Scientist: The target is uridine kinase from Clostridium sp.: MSESINKTTLSCKTNPAYKNYFQIFSHIDELLRANKTVTIAIEGPSGSGKSSLASIIKSIYDCNVFHMDDFFLSNDAKTKERLSEPGGNVDYFRFKKEVSDNLKLDKPFRYQLFSCKLGELTDFVCVSPKNLNIIEGVYSLHPTFDNIYDLKIFLSIDEENQLNRILKRNGEFMLQRFKNEWIPLENNYFTKLNISSKCDLVIMTQ

The starting minibinder is: NEKEAEKILKKLAYLVLKLIRKYRNKEKFDEEDLEELQKLLAEFKRAKPYIDDEELKEQFGIVEALAEYMTEIIIEELR

Here is the predicted structure of the unmutated complex.
Amino acid sequence: MSESINKTTLSCKTNPAYKNYFQIFSHIDELLRANKTVTIAIEGPSGSGKSSLASIIKSIYDCNVFHMDDFFLSNDAKTKERLSEPGGNVDYFRFKKEVSDNLKLDKPFRYQLFSCKLGELTDFVCVSPKNLNIIEGVYSLHPTFDNIYDLKIFLSIDEENQLNRILKRNGEFMLQRFKNEWIPLENNYFTKLNISSKCDLVIMTQ
Amino acid sequence: NEKEAEKILKKLAYLVLKLIRKYRNKEKFDEEDLEELQKLLAEFKRAKPYIDDEELKEQFGIVEALAEYMTEIIIEELR
């Protein structure tokens, strides 16, 4: 290889977050070698890049991806008292019953989608069993089902970058709803249940 | 178009995974590894301006940075 290296190629080498991403793939490969079924959590605040990381993993591994956003409580079940629970806005019993209890049974199953737009349950998704399962989303480490994971990843983001990403992705009206309703619920969950300290890898994203 | 960009993203992600496995298995890199990575990364960067979707832009950023990190590792090992 020649002595001449493009200066642009070398300028990115100092970002420590990408060393941690590198380690994720090594961990997945090691776990798959040692276990028939591997289940991974990708946890972190809205806007931290959880779905993007899950999509990259899905593009290169044969895996199932489950989104916690599909498991929010229907509007008729959202009480002030329920929402005061850390993680209370997720239907954690439905996730346990429809997903987590089925992951190691090596047979097809289905789960029902929650539509944030409609505020209610909608269609079913049929799942074929696979050796790798990714669960991504806020509330992935809810205590009701947090014992299923072989690897737990937390994507951290500072508030300014979080709000900027939400603005770009969802627009100004949705940003206000995130700021006033969903981010406070997420932060209460992260703080009260010490979520990031339970993770094997913590990645500061930007 | 964005469909072509997704195809290039997948190709680069696969190549990076292959090279990560090679590195973990303590296999030596050669100049063909570097040339293949640099060629695909250049193609990847040319696709980048045609992406409008914010989630796809995020994915491109992650894979690009991984590829550049892997490039650094290979260059250091070839010296």

All structures and outcomes here are computed predictions, untested by experiment.

What does p.Tyr23Phe/p.Glu54Asp do to the binder?

Colleague: Computed binding goes down. In helix 1, Phe23 keeps tyrosine's contact with target Phe22, and in helix 3, Asp54 still meets target Lys168. Binder Glu58 loses its salt bridge to target Arg169, which may contribute, but neither substitution can be singled out.

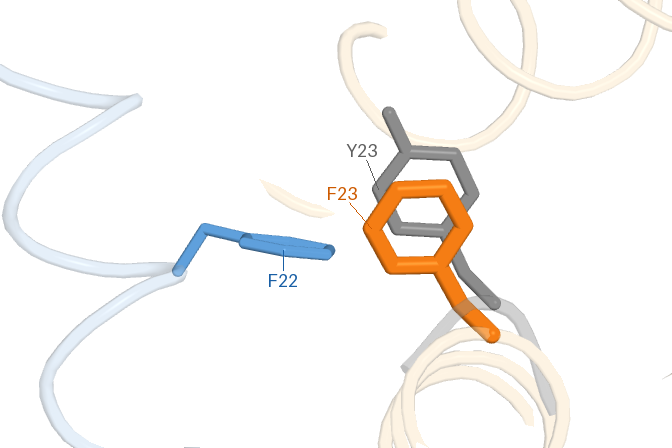
Binder p.Tyr23Phe beside target Phe22, with the old side chain gray, the new one orange and target residues blue. Dashes in these pictures mark polar contacts in a single prediction; the text counts only contacts that most of the models share.

Scientist: And p.Tyr23Ser/p.Glu68His?

Colleague: This mutant is a poorer predicted binder than the start. Serine seems too short to reach target Phe22, where the tyrosine ring rests. Binder position 68, in helix 3, makes no lasting contact with either side chain.

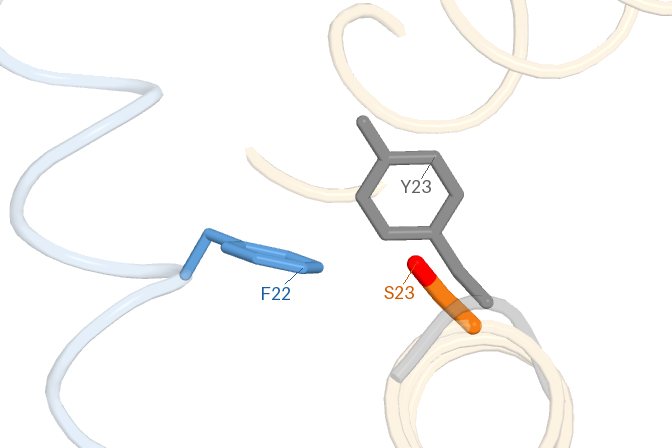
Binder p.Tyr23Ser beside target Phe22.

Scientist: What about p.Glu58Leu/p.Ala65Trp, in helix 3?

Colleague: Predicted binding is reduced. Binder Glu58 hydrogen-bonds to target Ser52 and pairs with target Arg165 and Arg169, whereas uncharged leucine only leans on Arg165. Tryptophan, like alanine, touches target Tyr18. Lost polar bonds or added bulk could be responsible.

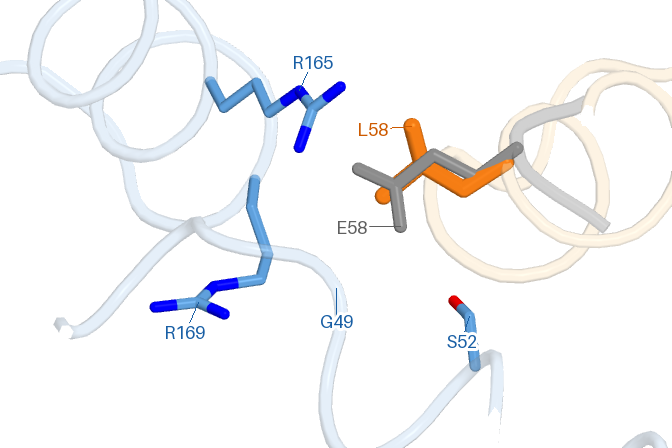
Binder p.Glu58Leu with target Ser52, Arg165 and Arg169.

Scientist: How does p.Ala65Gly fare?

Colleague: Computed binding goes up, making this the best design so far. Glycine hardly grazes target Tyr18, while binder Glu55 gains a salt bridge to target Arg169. Removing the methyl group may let the helix settle differently, though the local contact alone doesn't explain the gain.

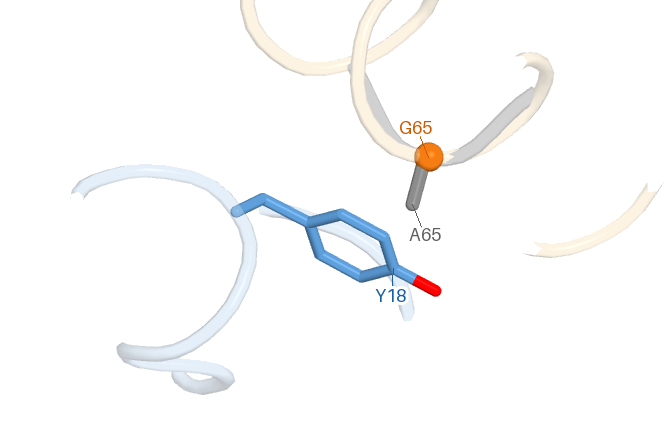
Binder p.Ala65Gly beside target Tyr18.

Scientist: From there, what does p.Arg24Leu/p.Gly65Met do?

Colleague: It is expected to be a weaker binder. In helix 1, Leu24 stays against target Ser26 but lacks arginine's salt bridge to target Asp29. Methionine reaches target Tyr18 and Tyr21, yet binder Leu66 and Tyr69 lose target Phe25 and Lys19, respectively. Bulk at position 65 may disturb its neighbours.

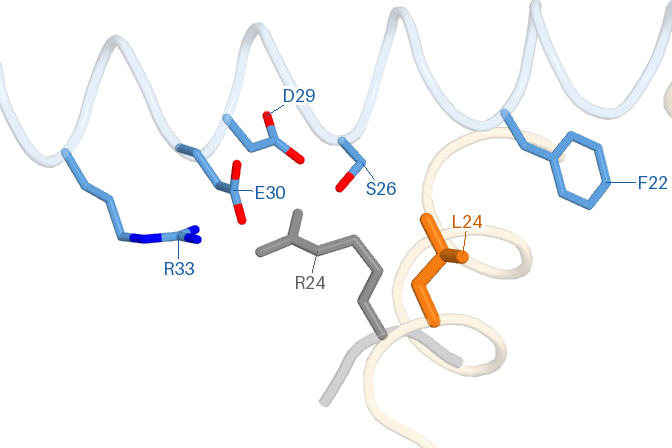
Binder p.Arg24Leu with target Ser26, Asp29 and Arg33.

Scientist: And p.Ile62Val, in helix 3?

Colleague: Predicted binding is greatly reduced. Isoleucine lies against target Tyr21 and Ile56; with valine, one carbon smaller, the binder cannot be placed reliably. A close hydrophobic fit probably matters here, but there are no dependable new contacts to compare.

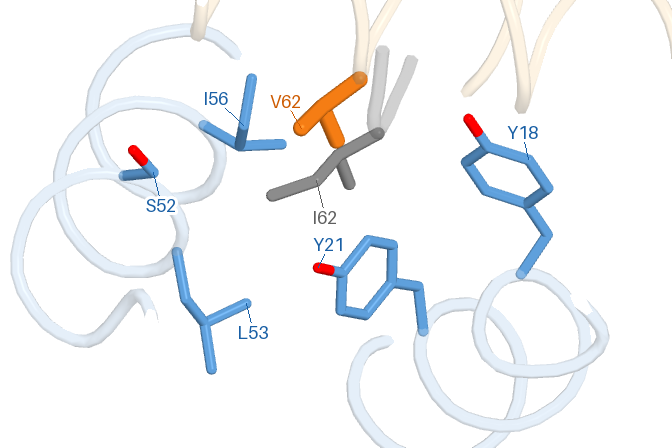
Binder p.Ile62Val with target Tyr21 and Ile56.

Scientist: What happens with p.Tyr69Lys/p.Met70Gln, further along that helix?

Colleague: Computed binding goes down sharply. Binder Tyr69 spans target Tyr18, Lys19 and Phe22, while lysine keeps only Tyr18. Glutamine trades methionine's contact with target Phe22 for a hydrogen bond to that same Tyr18. Together, these polar side chains seem poorly suited to covering an aromatic patch.

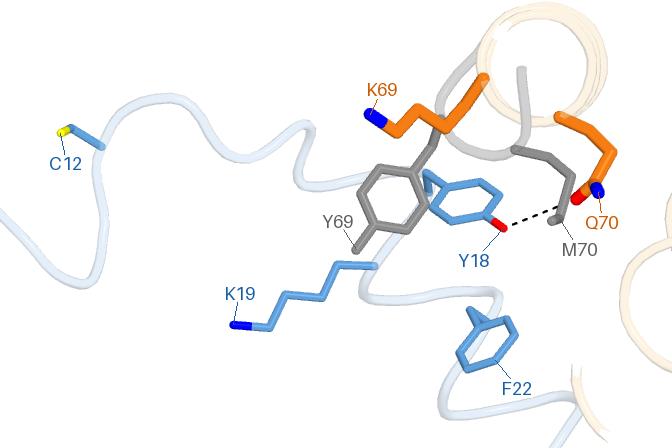
Binder p.Tyr69Lys/p.Met70Gln with target Tyr18, Lys19 and Phe22.

Scientist: How about p.Arg21Leu/p.Glu55Ser?

Colleague: That gives a poorer predicted binder. In helix 1, Leu21 touches target Asp29 without arginine's salt bridge. In helix 3, serine replaces glutamate's bonds to target Ser51 and Arg169 with a backbone hydrogen bond to target Ser52. The new contacts apparently don't repay the lost charge pairs.

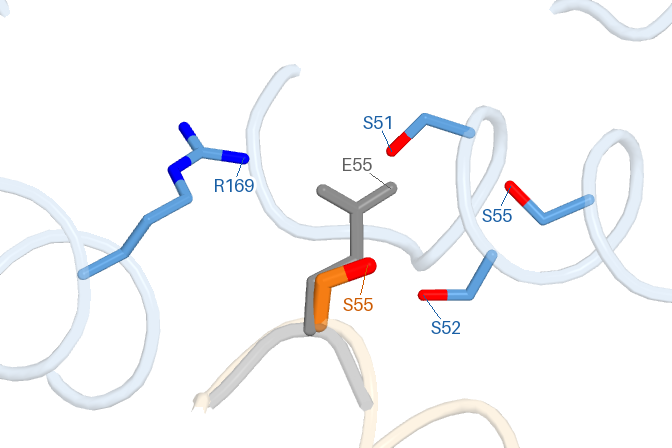
Binder p.Glu55Ser with target Ser51, Ser52 and Arg169.

Scientist: And p.Arg24Tyr/p.Glu55Phe?

Colleague: Predicted binding is improved, and both join Gly65 in the best design so far. Tyrosine keeps the contact with target Ser26, giving up the bridge to target Asp29 but removing a positive charge near target Arg33. Phenylalanine exchanges glutamate's polar bonds for packing across target Ser51, Ser52, Ser55 and Arg169. Binder Gln59 also gains a hydrogen bond to target Ser55. Broader packing, less repulsion or both could explain the gain.

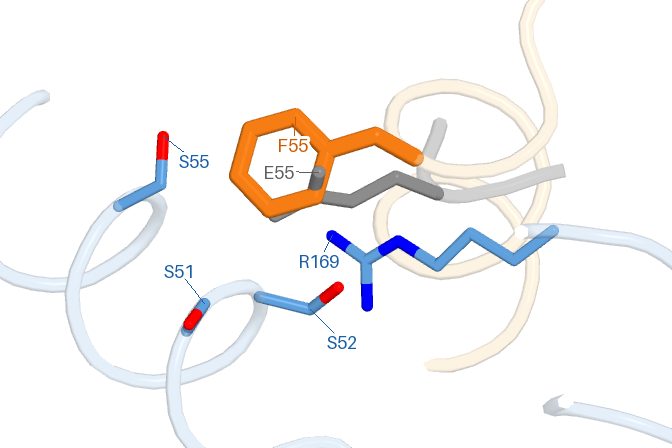
Binder p.Glu55Phe with target Ser51, Ser52, Ser55 and Arg169.

Scientist: What does p.Arg21Glu do?

Colleague: This is expected to be a much weaker binder, and no trustworthy bound arrangement emerges. Binder Arg21 pairs with target Asp29, so reversing its charge probably turns attraction into repulsion.

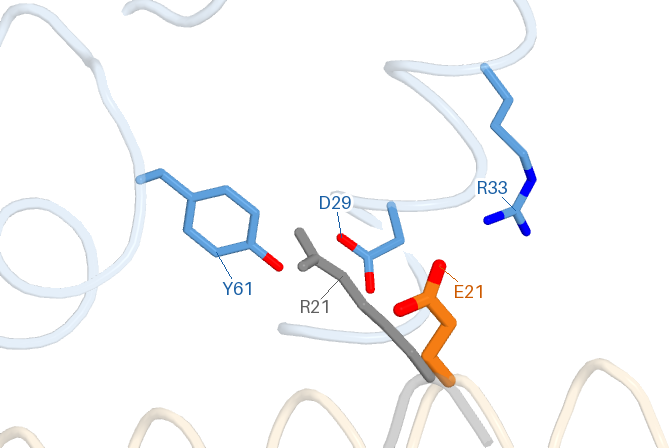
Binder p.Arg21Glu with target Asp29, Arg33 and Tyr61.

Scientist: What about p.Ala13Tyr/p.Tyr24Leu, both in helix 1?

Colleague: Computed binding goes down steeply. Binder Ala13 only brushes the target, whereas Tyr13 hydrogen-bonds to target Ser59. Leucine meets target Phe25 and Asp29 instead of Ser26. Meanwhile, binder Tyr14 loses target Ile60, and binder Leu17 loses target Phe25 and Tyr61. That lost hydrophobic packing may outweigh the additions.

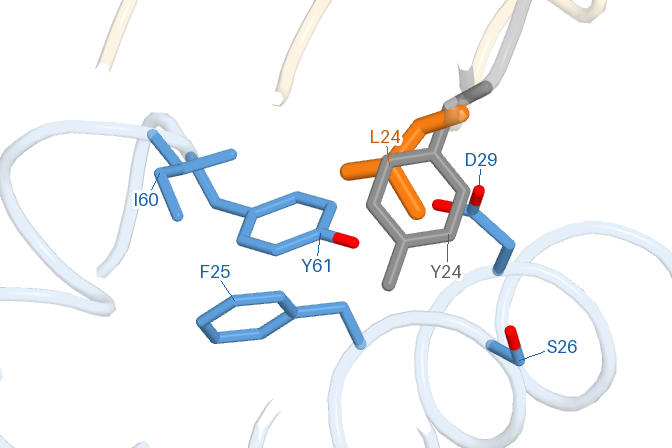
Binder p.Tyr24Leu with target Phe25, Ser26 and Asp29, the old binder overlaid on the new pose.

Scientist: And p.Ala13Val/p.Gln59Lys?

Colleague: It is a far poorer predicted binder. Valine reaches target Ile60, while lysine, in helix 3, touches target Ser59 in place of glutamine's target partners Ser52, Ser55 and Ile56. The binder shifts, and its Tyr14, Leu17 and Glu54 lose contacts. Position 13 may have little room, although neither enlargement there occurs alone.

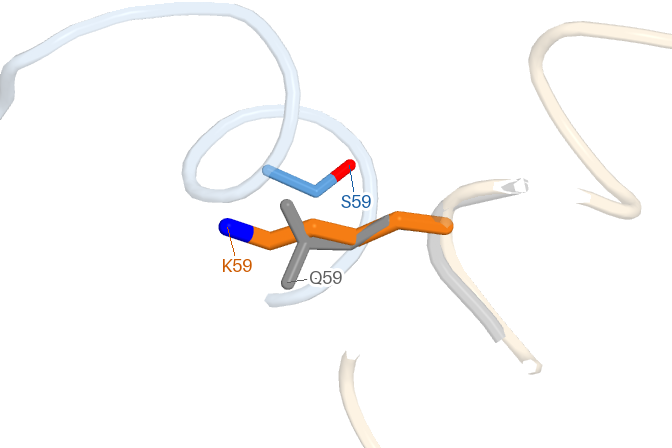
Binder p.Gln59Lys with target Ser59, the old binder overlaid on the new pose.

Scientist: How does p.Tyr24His/p.Gln59Arg fare?

Colleague: Predicted binding is essentially unchanged, so neither is kept. Histidine leaves target Ser26 to touch target Glu30 and hydrogen-bond to target Arg33. Arginine preserves glutamine's packing against target Ser52 and Ile56 but loses the hydrogen bond to target Ser55. Gains and losses may cancel.

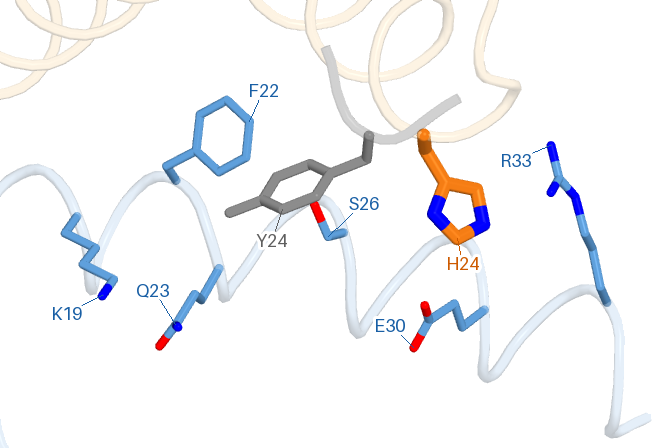
Binder p.Tyr24His with target Ser26, Glu30 and Arg33.

Scientist: What happens with p.Ile20Val/p.Leu66Met?

Colleague: This mutant is a better predicted binder and becomes the best design so far. In helix 1, Val20 retains isoleucine's contacts with target Phe22 and Phe25. In helix 3, Met66 keeps target Tyr21 and Phe22 and reaches Phe25 instead of Tyr18. Flexible methionine beside a smaller valine may fit these rings better, but their contributions can't be separated.

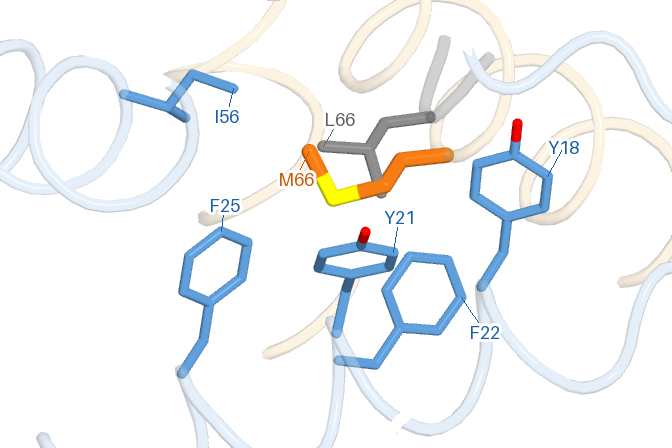
Binder p.Leu66Met with target Tyr18, Tyr21, Phe22 and Phe25.

Scientist: And p.Tyr69Leu?

Colleague: Computed binding stays about level, and tyrosine remains. Leucine covers the same target residues, Thr14, Tyr18, Lys19 and Phe22, while binder Tyr23 gains a hydrogen bond to that Lys19. Hydrophobic coverage seems to matter more here than an aromatic ring.

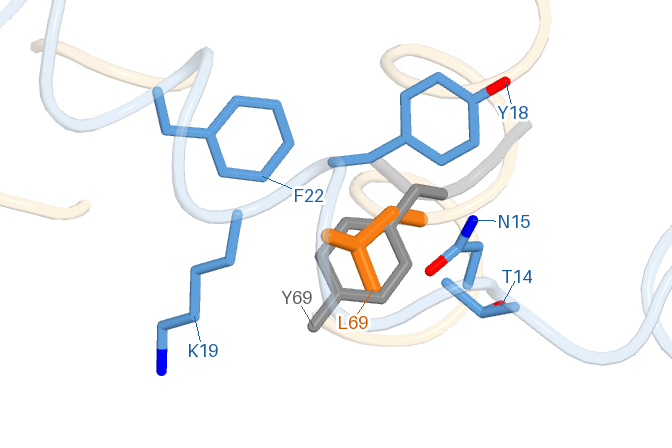
Binder p.Tyr69Leu with target Thr14, Tyr18, Lys19 and Phe22.

Scientist: What about p.Met70Tyr?

Colleague: Predicted binding is reduced. Both side chains rest on target Phe22, which gains contact with binder Val16 but loses binder Tyr24. The rigid ring may fit less well than methionine, though the contacts don't settle why.

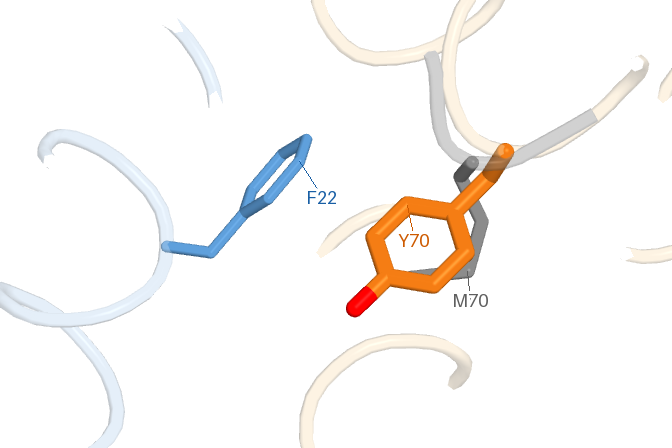
Binder p.Met70Tyr beside target Phe22.

Scientist: Which design is best overall?

Colleague: The one carrying p.Ile20Val/p.Arg24Tyr/p.Glu55Phe/p.Ala65Gly/p.Leu66Met, expected to be a much stronger binder than the start: NEKEAEKILKKLAYLVLKLVRKYYNKEKFDEEDLEELQKLLAEFKRAKPYIDDEFLKEQFGIVEGMAEYMTEIIIEELR

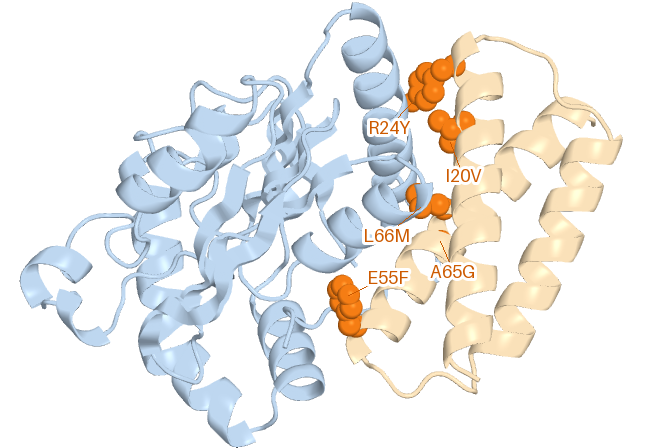
The final complex, with the target pale blue, the binder pale orange and side chains that differ from the start as orange spheres.

Scientist: What does this target want from a binder?

Colleague: The predictions favor hydrophobic coverage of target Tyr21, Phe22, Phe25, Ile56 and Ile60, supplied by binder Leu17 and Val20 in helix 1 and Ile62, Met66, Met70 and tyrosine or leucine at 69 in helix 3. Around that core, they favor positive Arg21 facing target Asp29, negative Glu58 facing target Arg165, glycine at binder position 65 and, as a pair, aromatic side chains at 24 and 55.

Single substitutions in the binder argue against shortening Ile62, reversing the charge at 21 or placing tyrosine at 70. Less certainly, paired substitutions argue against bulk at 13 or 65, and against lysine with glutamine at 69 and 70.